Designing a minibinder against an AbiV family abortive infection protein

The target is an AbiV family abortive infection protein from Alphaproteobacteria.

Target sequence: MIDEGQEGKFGPTGIAVMESAVTFGGALYGEATVVDFNSAFYHIVALLDDAAVLFERSSFNTSAFLAITAIEETAKAHVGLFRKGGDVAKRKGRDPLRDHKKKHQMGVLPTVFMGDRLTTVLGKDACVRLENEAQTDGFTTTREASLYCARLNGRFVTPRGAVTRARARELLLLAIETLDDSLVGYSSHTMAERGRIDMLFDRIASMSEDR

Starting binder sequence: SDDDDDDDLEILALAVAGAMLNKLKKKGYDFITIDDVFEIVEEVKDVTDVNDLIEKIKEITEEILIEIIKN

The predicted pose of the binder on its target:
């Protein structure tokens, strides 16, 4: 196995998962490896870092877009650990990992249903609403409104103001926690970033919804 | 519903079971493996409601934890 070169030094949990022989990525990534999984993880961390910068400069629509994108990429990387190329070839319909709504379900539902830290910060009512949004078009609607200009009923609209500060903070915290729940733990590289991910969550959580 | 709906629920079950067991692994239960994820998914394969699926997986995960603490 082309491993992380240092795998024996980081503990057995990540190694045991990878040695249980899931091909990362399935059809979406081709012949993926644990190196490819770690690369996807670092890309998602970079998306969340950028979303946090945008949030701090009050670019809430763009921050929300990146947060939702990070959720989708997290779902792809996570479920990809358990799928092989042969499994994808047997499907009759479209792969759910190519469907925005399905990716929202696969990323969001695990975290909002059992996320103690997220519930403590956002409150139970918010987590119930997020659960409902993942099972409907809520994230898809927000994603589309957050970045794209459109003509609606003859009126040209831009995404400026489409996402409030409170909503952007909520989505960013959700995206960070989704990454932590779904990806941190599967390799020595993701475990090494655990403290950094916790600090990012805490930093955003310490910011007020209004200021 | 058709085969695509069943596959979508199986993939969701993988995501839910994976995240729950990964949380246990991060708490120090290092002997939990990917095979445990597949065992949970097989146990819930007949569940057709999303909320029931998630609750069932949570129950199974809690039973696993109870057996670990007992031993």
């Amino acid at each position: 196995m082309i491993d992380e070169g240092q795998e024996g030094k980081f503990g057995p949990t990540g190694i045991a998962v990878m040695e249980s022989a899931v091909t990362f990525g399935g059809a979406l990534y081709g012949e993926a490896t644990v190196v490819d999984f770690n690369s996807a993880f670092y890309h998602i961390v970079a998306l969340l870092d950028d979303a946090a910068v945008l949030f701090e400069r009050s670019s809430f629509n763009t921050s929300a877009f990146l947060a939702i994108t990070a959720i989708e990429e997290t779902a792809k990387a996570h479920v990809g650990l358990f799928r092989k190329g042969g499994d994808v070839a047997k499907r009759k319909g479209r792969d759910p990992l190519r469907d925005h709504k399905k990716k929202h379900q696969m990323g969001v539902l695990p975290t909002v249903f059992m996320g103690d830290r997220l519930t403590t910060v956002l409150g139970k009512d918010a987590c119930v609403r997020l659960e409902n949004e993942a099972q409907t078009d809520g994230f898809t609607t927000t994603r589309e409104a957050s970045l794209y200009c459109a003509r609606l009923n003859g009126r040209f609209v831009t995404p400026r103001g489409a996402v409030t500060r409170a909503r952007a903070r909520e989505l960013l915290l959700l995206a960070i926690e989704t990454l932590d729940d779904s990806l941190v733990g599967y390799s020595s590289h993701t475990m090494a970033e655990r403290g950094r991910i916790d600090m990012l969550f805490d930093r955003i959580a310490s910011m007020s919804e209004d200021r | 519903s058709d085969d695509d709906d069943d596959d979508d629920l199986e993939i969701l079950a993988l995501a839910v079971a994976g995240a729950m067991l990964n949380k246990l692994k991060k708490k120090g239960y290092d002997f939990i493996t990917i095979d445990d994820v597949f065992e949970i998914v097989e146990e819930v394969k007949d569940v057709t409601d999303v909320n029931d699926l998630i609750e069932k997986i949570k129950e199974i995960t809690e039973e696993i934890l109870i057996e670990i603490i007992k031993n």

All structures and binding effects described here are predicted by computation rather than measured at the bench.

The first variant is N22D. N22, in the binder's first helix, hydrogen bonds to the backbone of the target's D181 and V184 and rests against Y186. The modelled interaction gets far weaker, and the binder has no reliable placement. The likely reason is that aspartate cannot donate hydrogen bonds to backbone carbonyls as an amide can, and it brings negative charge near the target's D180 and D181.

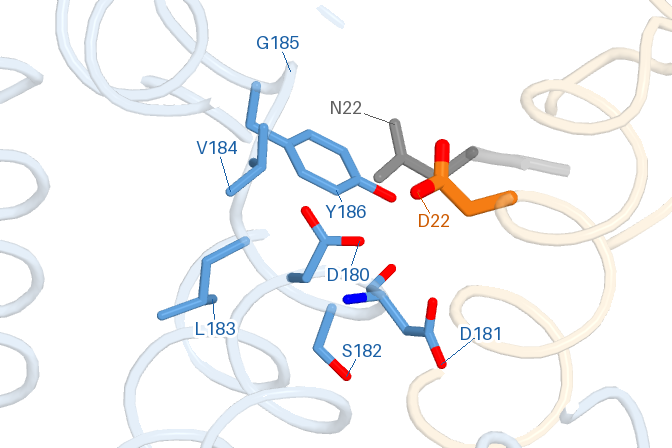
Binder edit N22D beside target D181, V184 and Y186, with the old side chain gray, the new one orange and target residues blue. In every panel, a dashed line is a polar contact in that particular model; the description keeps to bonds found in a majority of the models.

F38A trims a ring in the binder's second helix that lies against the target's F82. This weakens the modelled interaction. Alanine makes no lasting contact with the target, so the cost probably comes from leaving part of F82 uncovered.

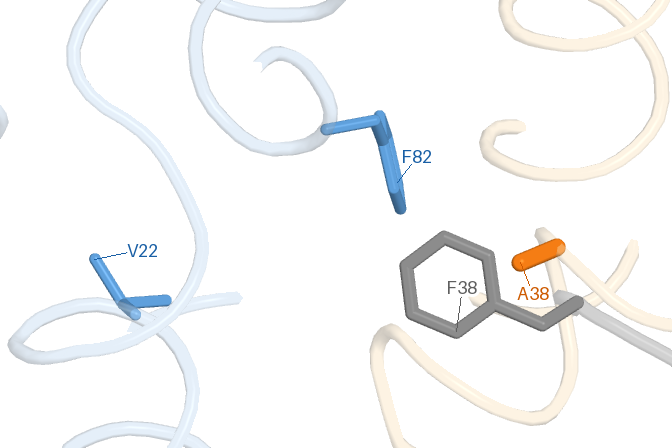
Binder edit F38A with target V22 and F82.

Back in the first helix, A15R replaces a methyl group that touches the target's M106. The modelled interaction is much weaker, and the complex cannot be placed with confidence. A long, charged side chain is presumably hard to accommodate in this close, largely nonpolar spot.

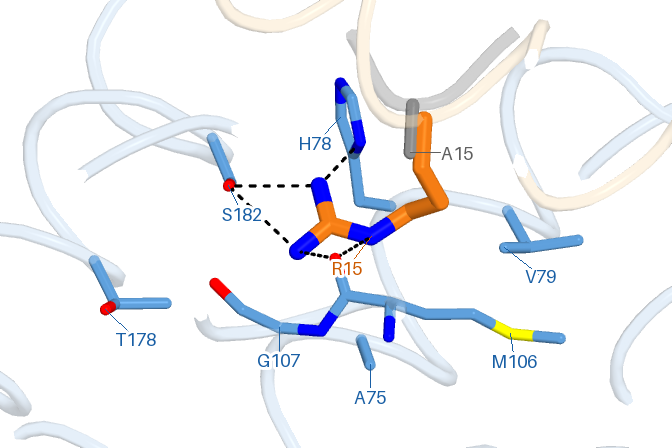
Binder edit A15R among target H78, V79, M106 and S182.

D30N+E55N removes two negative charges from the binder. D30, in a loop, only grazes the target's T13, while E55, in the third helix, leans on the target's F113. The modelled interaction stays about the same. N30 brushes target F10, G11 and G14, and N55 keeps just a faint touch on F113, suggesting that neither charge matters much.

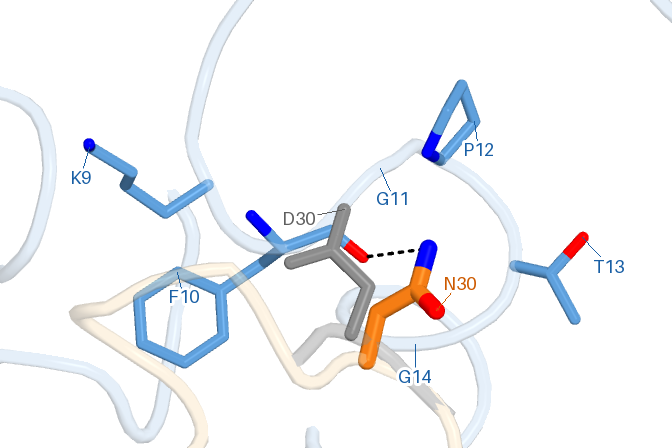
Binder edit D30N near target F10, G11, T13 and G14.

L12Y+K26W puts two aromatics into the first helix. Binder L12 sits against target L109. Binder K26 forms a salt bridge with target D180, hydrogen bonds to the backbone of D180 and V184, and runs alongside M191 and R194. The modelled interaction weakens sharply, leaving no trustworthy arrangement of the two chains. Tryptophan cannot reproduce the lysine's charge pairing, and tyrosine may crowd L109, but the pair does not tell us which edit is responsible.

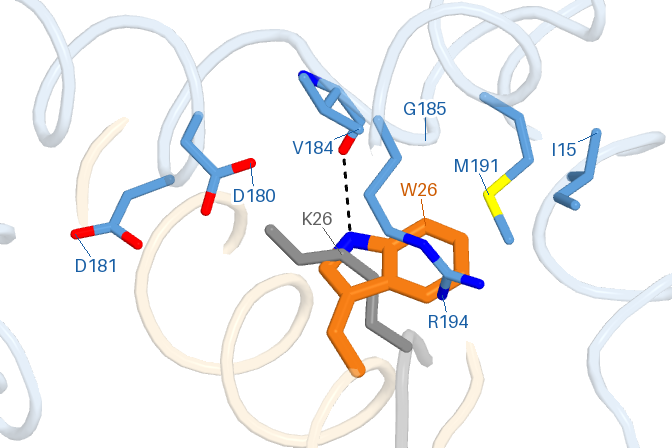
Binder edit K26W with target D180, V184, M191 and R194.

In K23S+E55F, the binder gives up a first-helix lysine that only skims target M114, D116 and D181, along with the glutamate on F113. There is no real change in the modelled interaction. S23 just reaches M114, and F55 finds no stable partner. The lysine seems to have been contributing little.

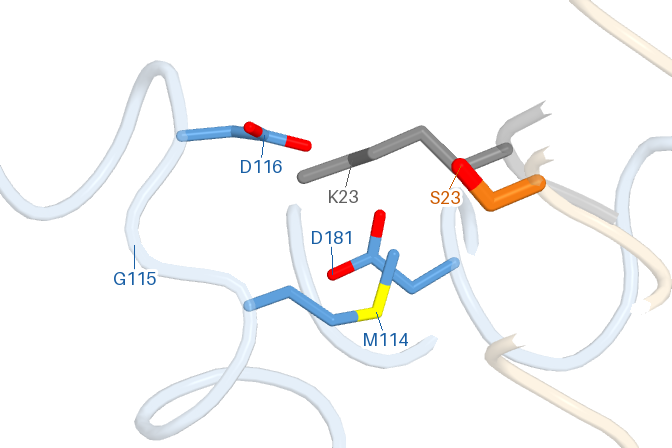
Binder edit K23S near target M114, D116 and D181.

E55F on its own again replaces the binder glutamate lying against target F113. The modelled interaction holds about level. The new ring only grazes F113, so having an aromatic neighbor is evidently not enough to produce useful stacking. The starting sequence is still the best design so far.

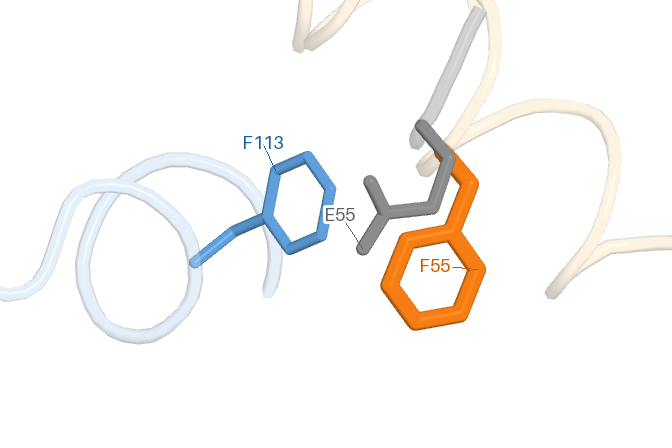
Binder edit E55F beside target F113.

K23R changes the binder lysine that makes only glancing contact with target M114, D116 and D181. The modelled interaction gets stronger, and this becomes the best design so far. R23 lies along M114 and forms salt bridges with D116, E177 and D181. Lysine has the same charge, so the gain probably comes from arginine's longer reach and broad guanidinium group, which can engage several carboxylates at once.

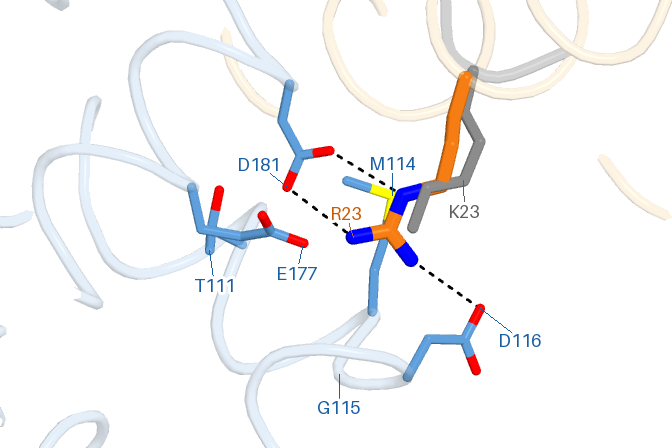
Binder edit K23R with target M114, D116, E177 and D181.

On that background, A15V+A19S alters two alanines a helical turn apart. Binder A15 touches target M106, and binder A19 touches target P110 and D181. The result is a stronger modelled interaction, and both edits are carried forward. V15 now reaches H78 and V79 as well as M106, and S19 hydrogen bonds to the backbone of D181. Nearby, binder N22 adds a hydrogen bond to the backbone of target S182, although binder D7 loses its salt bridge to target R91. Better filling at 15 and a new polar contact at 19 are both plausible explanations, and the credit cannot be divided.

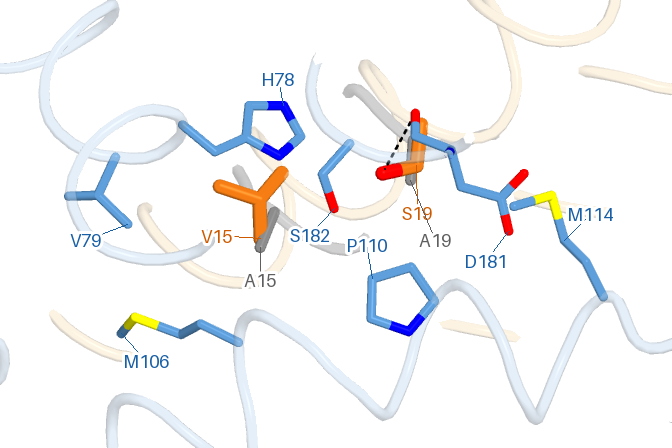
Binder edits A15V+A19S with target H78, V79, M106, P110 and D181.

I54K changes a third-helix isoleucine that nestles against the target's L109 and F113. Compared with the best design so far, the modelled interaction is weaker. K54 keeps F113 and gains a salt bridge to E131, but it loses L109. An ion pair that is probably exposed to water seems a poor exchange for branched hydrophobic packing.

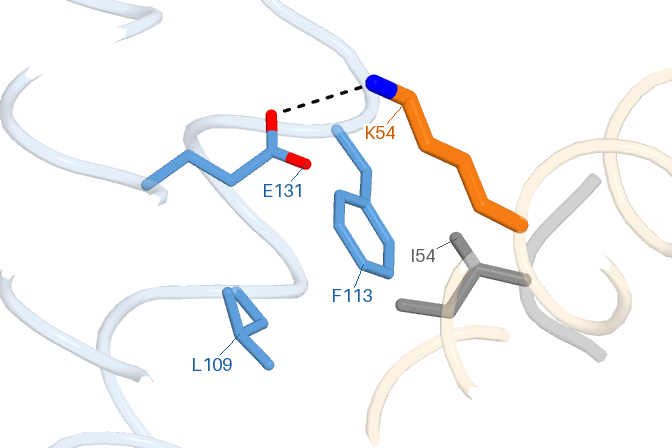
Binder edit I54K with target L109, F113 and E131.

I11L+V15R changes neighbors on one face of the first helix. Binder I11 contacts target V79, R83 and M106, and binder V15 contacts target H78, V79 and M106. The modelled interaction falls off steeply. L11 trades V79 for P96. R15 does find a position this time, hydrogen bonding to H78, S182 and the backbone of M106, while binder N22 loses its bond to S182. Burying the charge may cost more than those new bonds return. The leucine's share is unknown, but the earlier A15R result makes arginine the main suspect.

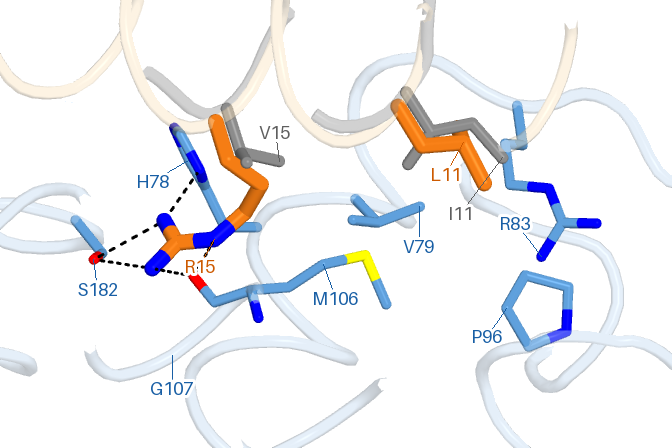
Binder edits I11L+V15R with target H78, V79, R83, P96, M106 and S182.

V16T swaps a methyl for a hydroxyl on a first-helix residue that rests on the target's P110. The modelled interaction strengthens, and T16 joins R23, V15 and S19 in the best design so far. Threonine keeps the P110 contact, and over in the third helix, binder K58 gains a hydrogen bond to the backbone of target F113. The hydroxyl has no evident partner on the target, so the local contacts do not explain the gain.

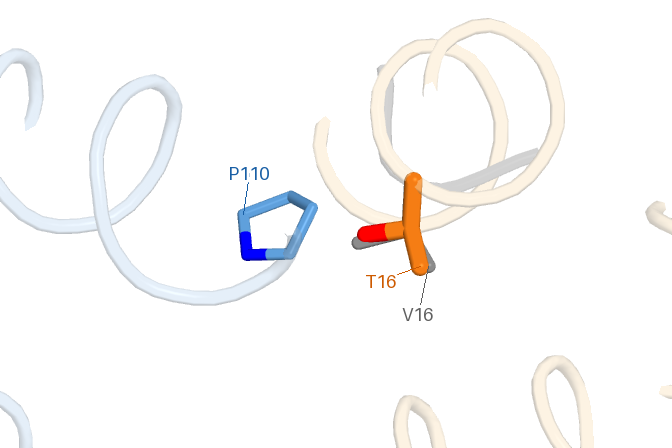
Binder edit V16T against target P110.

L14Y+K70S changes a first-helix leucine that touches target F82 and a lysine near the binder's C-terminus that has no regular target contact. The modelled interaction is essentially unchanged, and neither edit is kept. Y14 still meets F82 and S70 remains uninvolved, which suggests that position 14 has room for a ring but gains nothing from it.

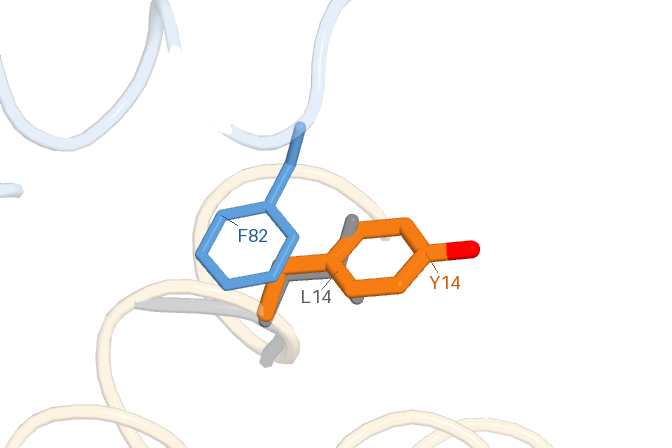
Binder edit L14Y beside target F82.

L14Y+I54K replaces both the binder leucine on target F82 and the binder isoleucine on target L109 and F113. Here the modelled interaction gets weaker. Y14 holds on to F82, while K54 again acquires E131 and lets go of L109. Binder R23 also loses its salt bridge to target D116. Since I54K was unfavorable alone, it is the likelier cause.

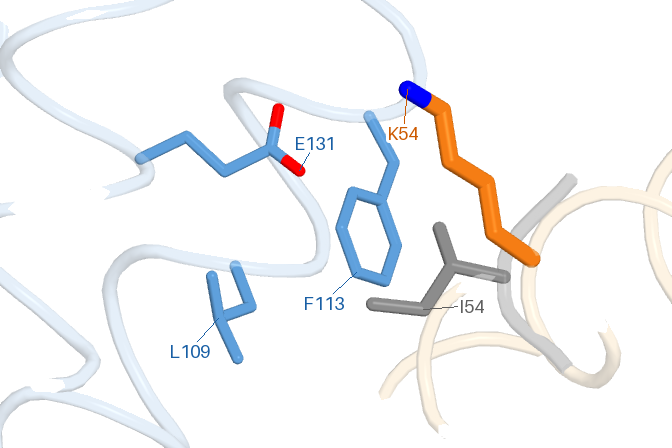
Binder edit I54K, from L14Y+I54K, with target L109, F113 and E131.

D7E+I54K lengthens a first-helix aspartate that now only brushes target R91, and replaces the same isoleucine on L109 and F113. The modelled interaction comes out weaker. Binder E7 forms a salt bridge with R91 and binder K54 forms one with E131, but K54 lacks the L109 contact and R23 again loses D116. Whatever E7 contributes, it apparently does not make up for the lysine at 54.

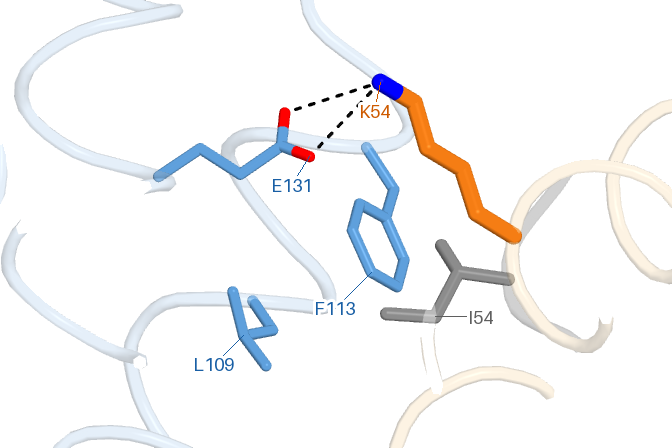
Binder edit I54K, from D7E+I54K, with target L109, F113 and E131.

The best design overall carries A15V+V16T+A19S+K23R. Its modelled interaction is far stronger than that of the starting design, and its interface is predicted with confidence.

Final binder sequence: SDDDDDDDLEILALVTAGSMLNRLKKKGYDFITIDDVFEIVEEVKDVTDVNDLIEKIKEITEEILIEIIKN

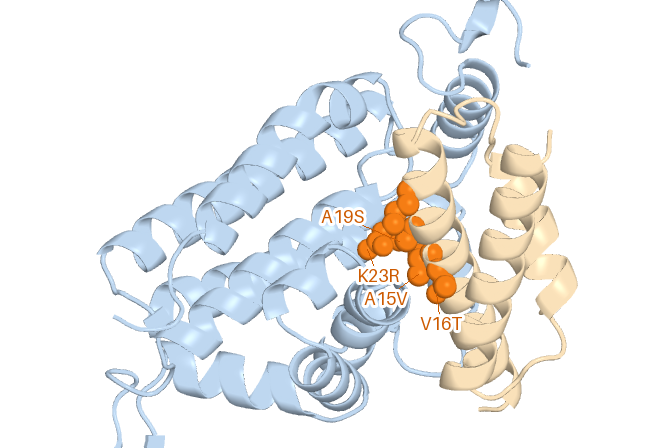
The whole final complex, with the target pale blue, the binder pale orange and the side chains that differ from the start shown as orange spheres.

The predictions favor a binder whose first helix brings hydrogen bond donors and positive charge to the target's acidic patch and the backbone beside it. That means arginine at binder position 23 for target D116, E177 and D181, and asparagine at 22 for the backbone of D181 and S182. Lysine at 26 pairs with D180 and is worth keeping, though it was changed only alongside another edit. Farther along the same face, the favored combination is valine at 15 against target H78, V79 and M106, with serine at 19 against D181 and threonine at 16 on P110.

The other two helices supply hydrophobic contacts, with the predictions preferring phenylalanine at binder position 38 for target F82 and isoleucine at 54 for target L109 and F113. Binder positions 14, 30, 55 and 70 appear tolerant of the changes tried. The things to avoid are an acid at 22, arginine at 15, shrinking 38 to alanine, the combined aromatics at 12 and 26, and giving up the hydrophobic fit at 54 for a salt bridge.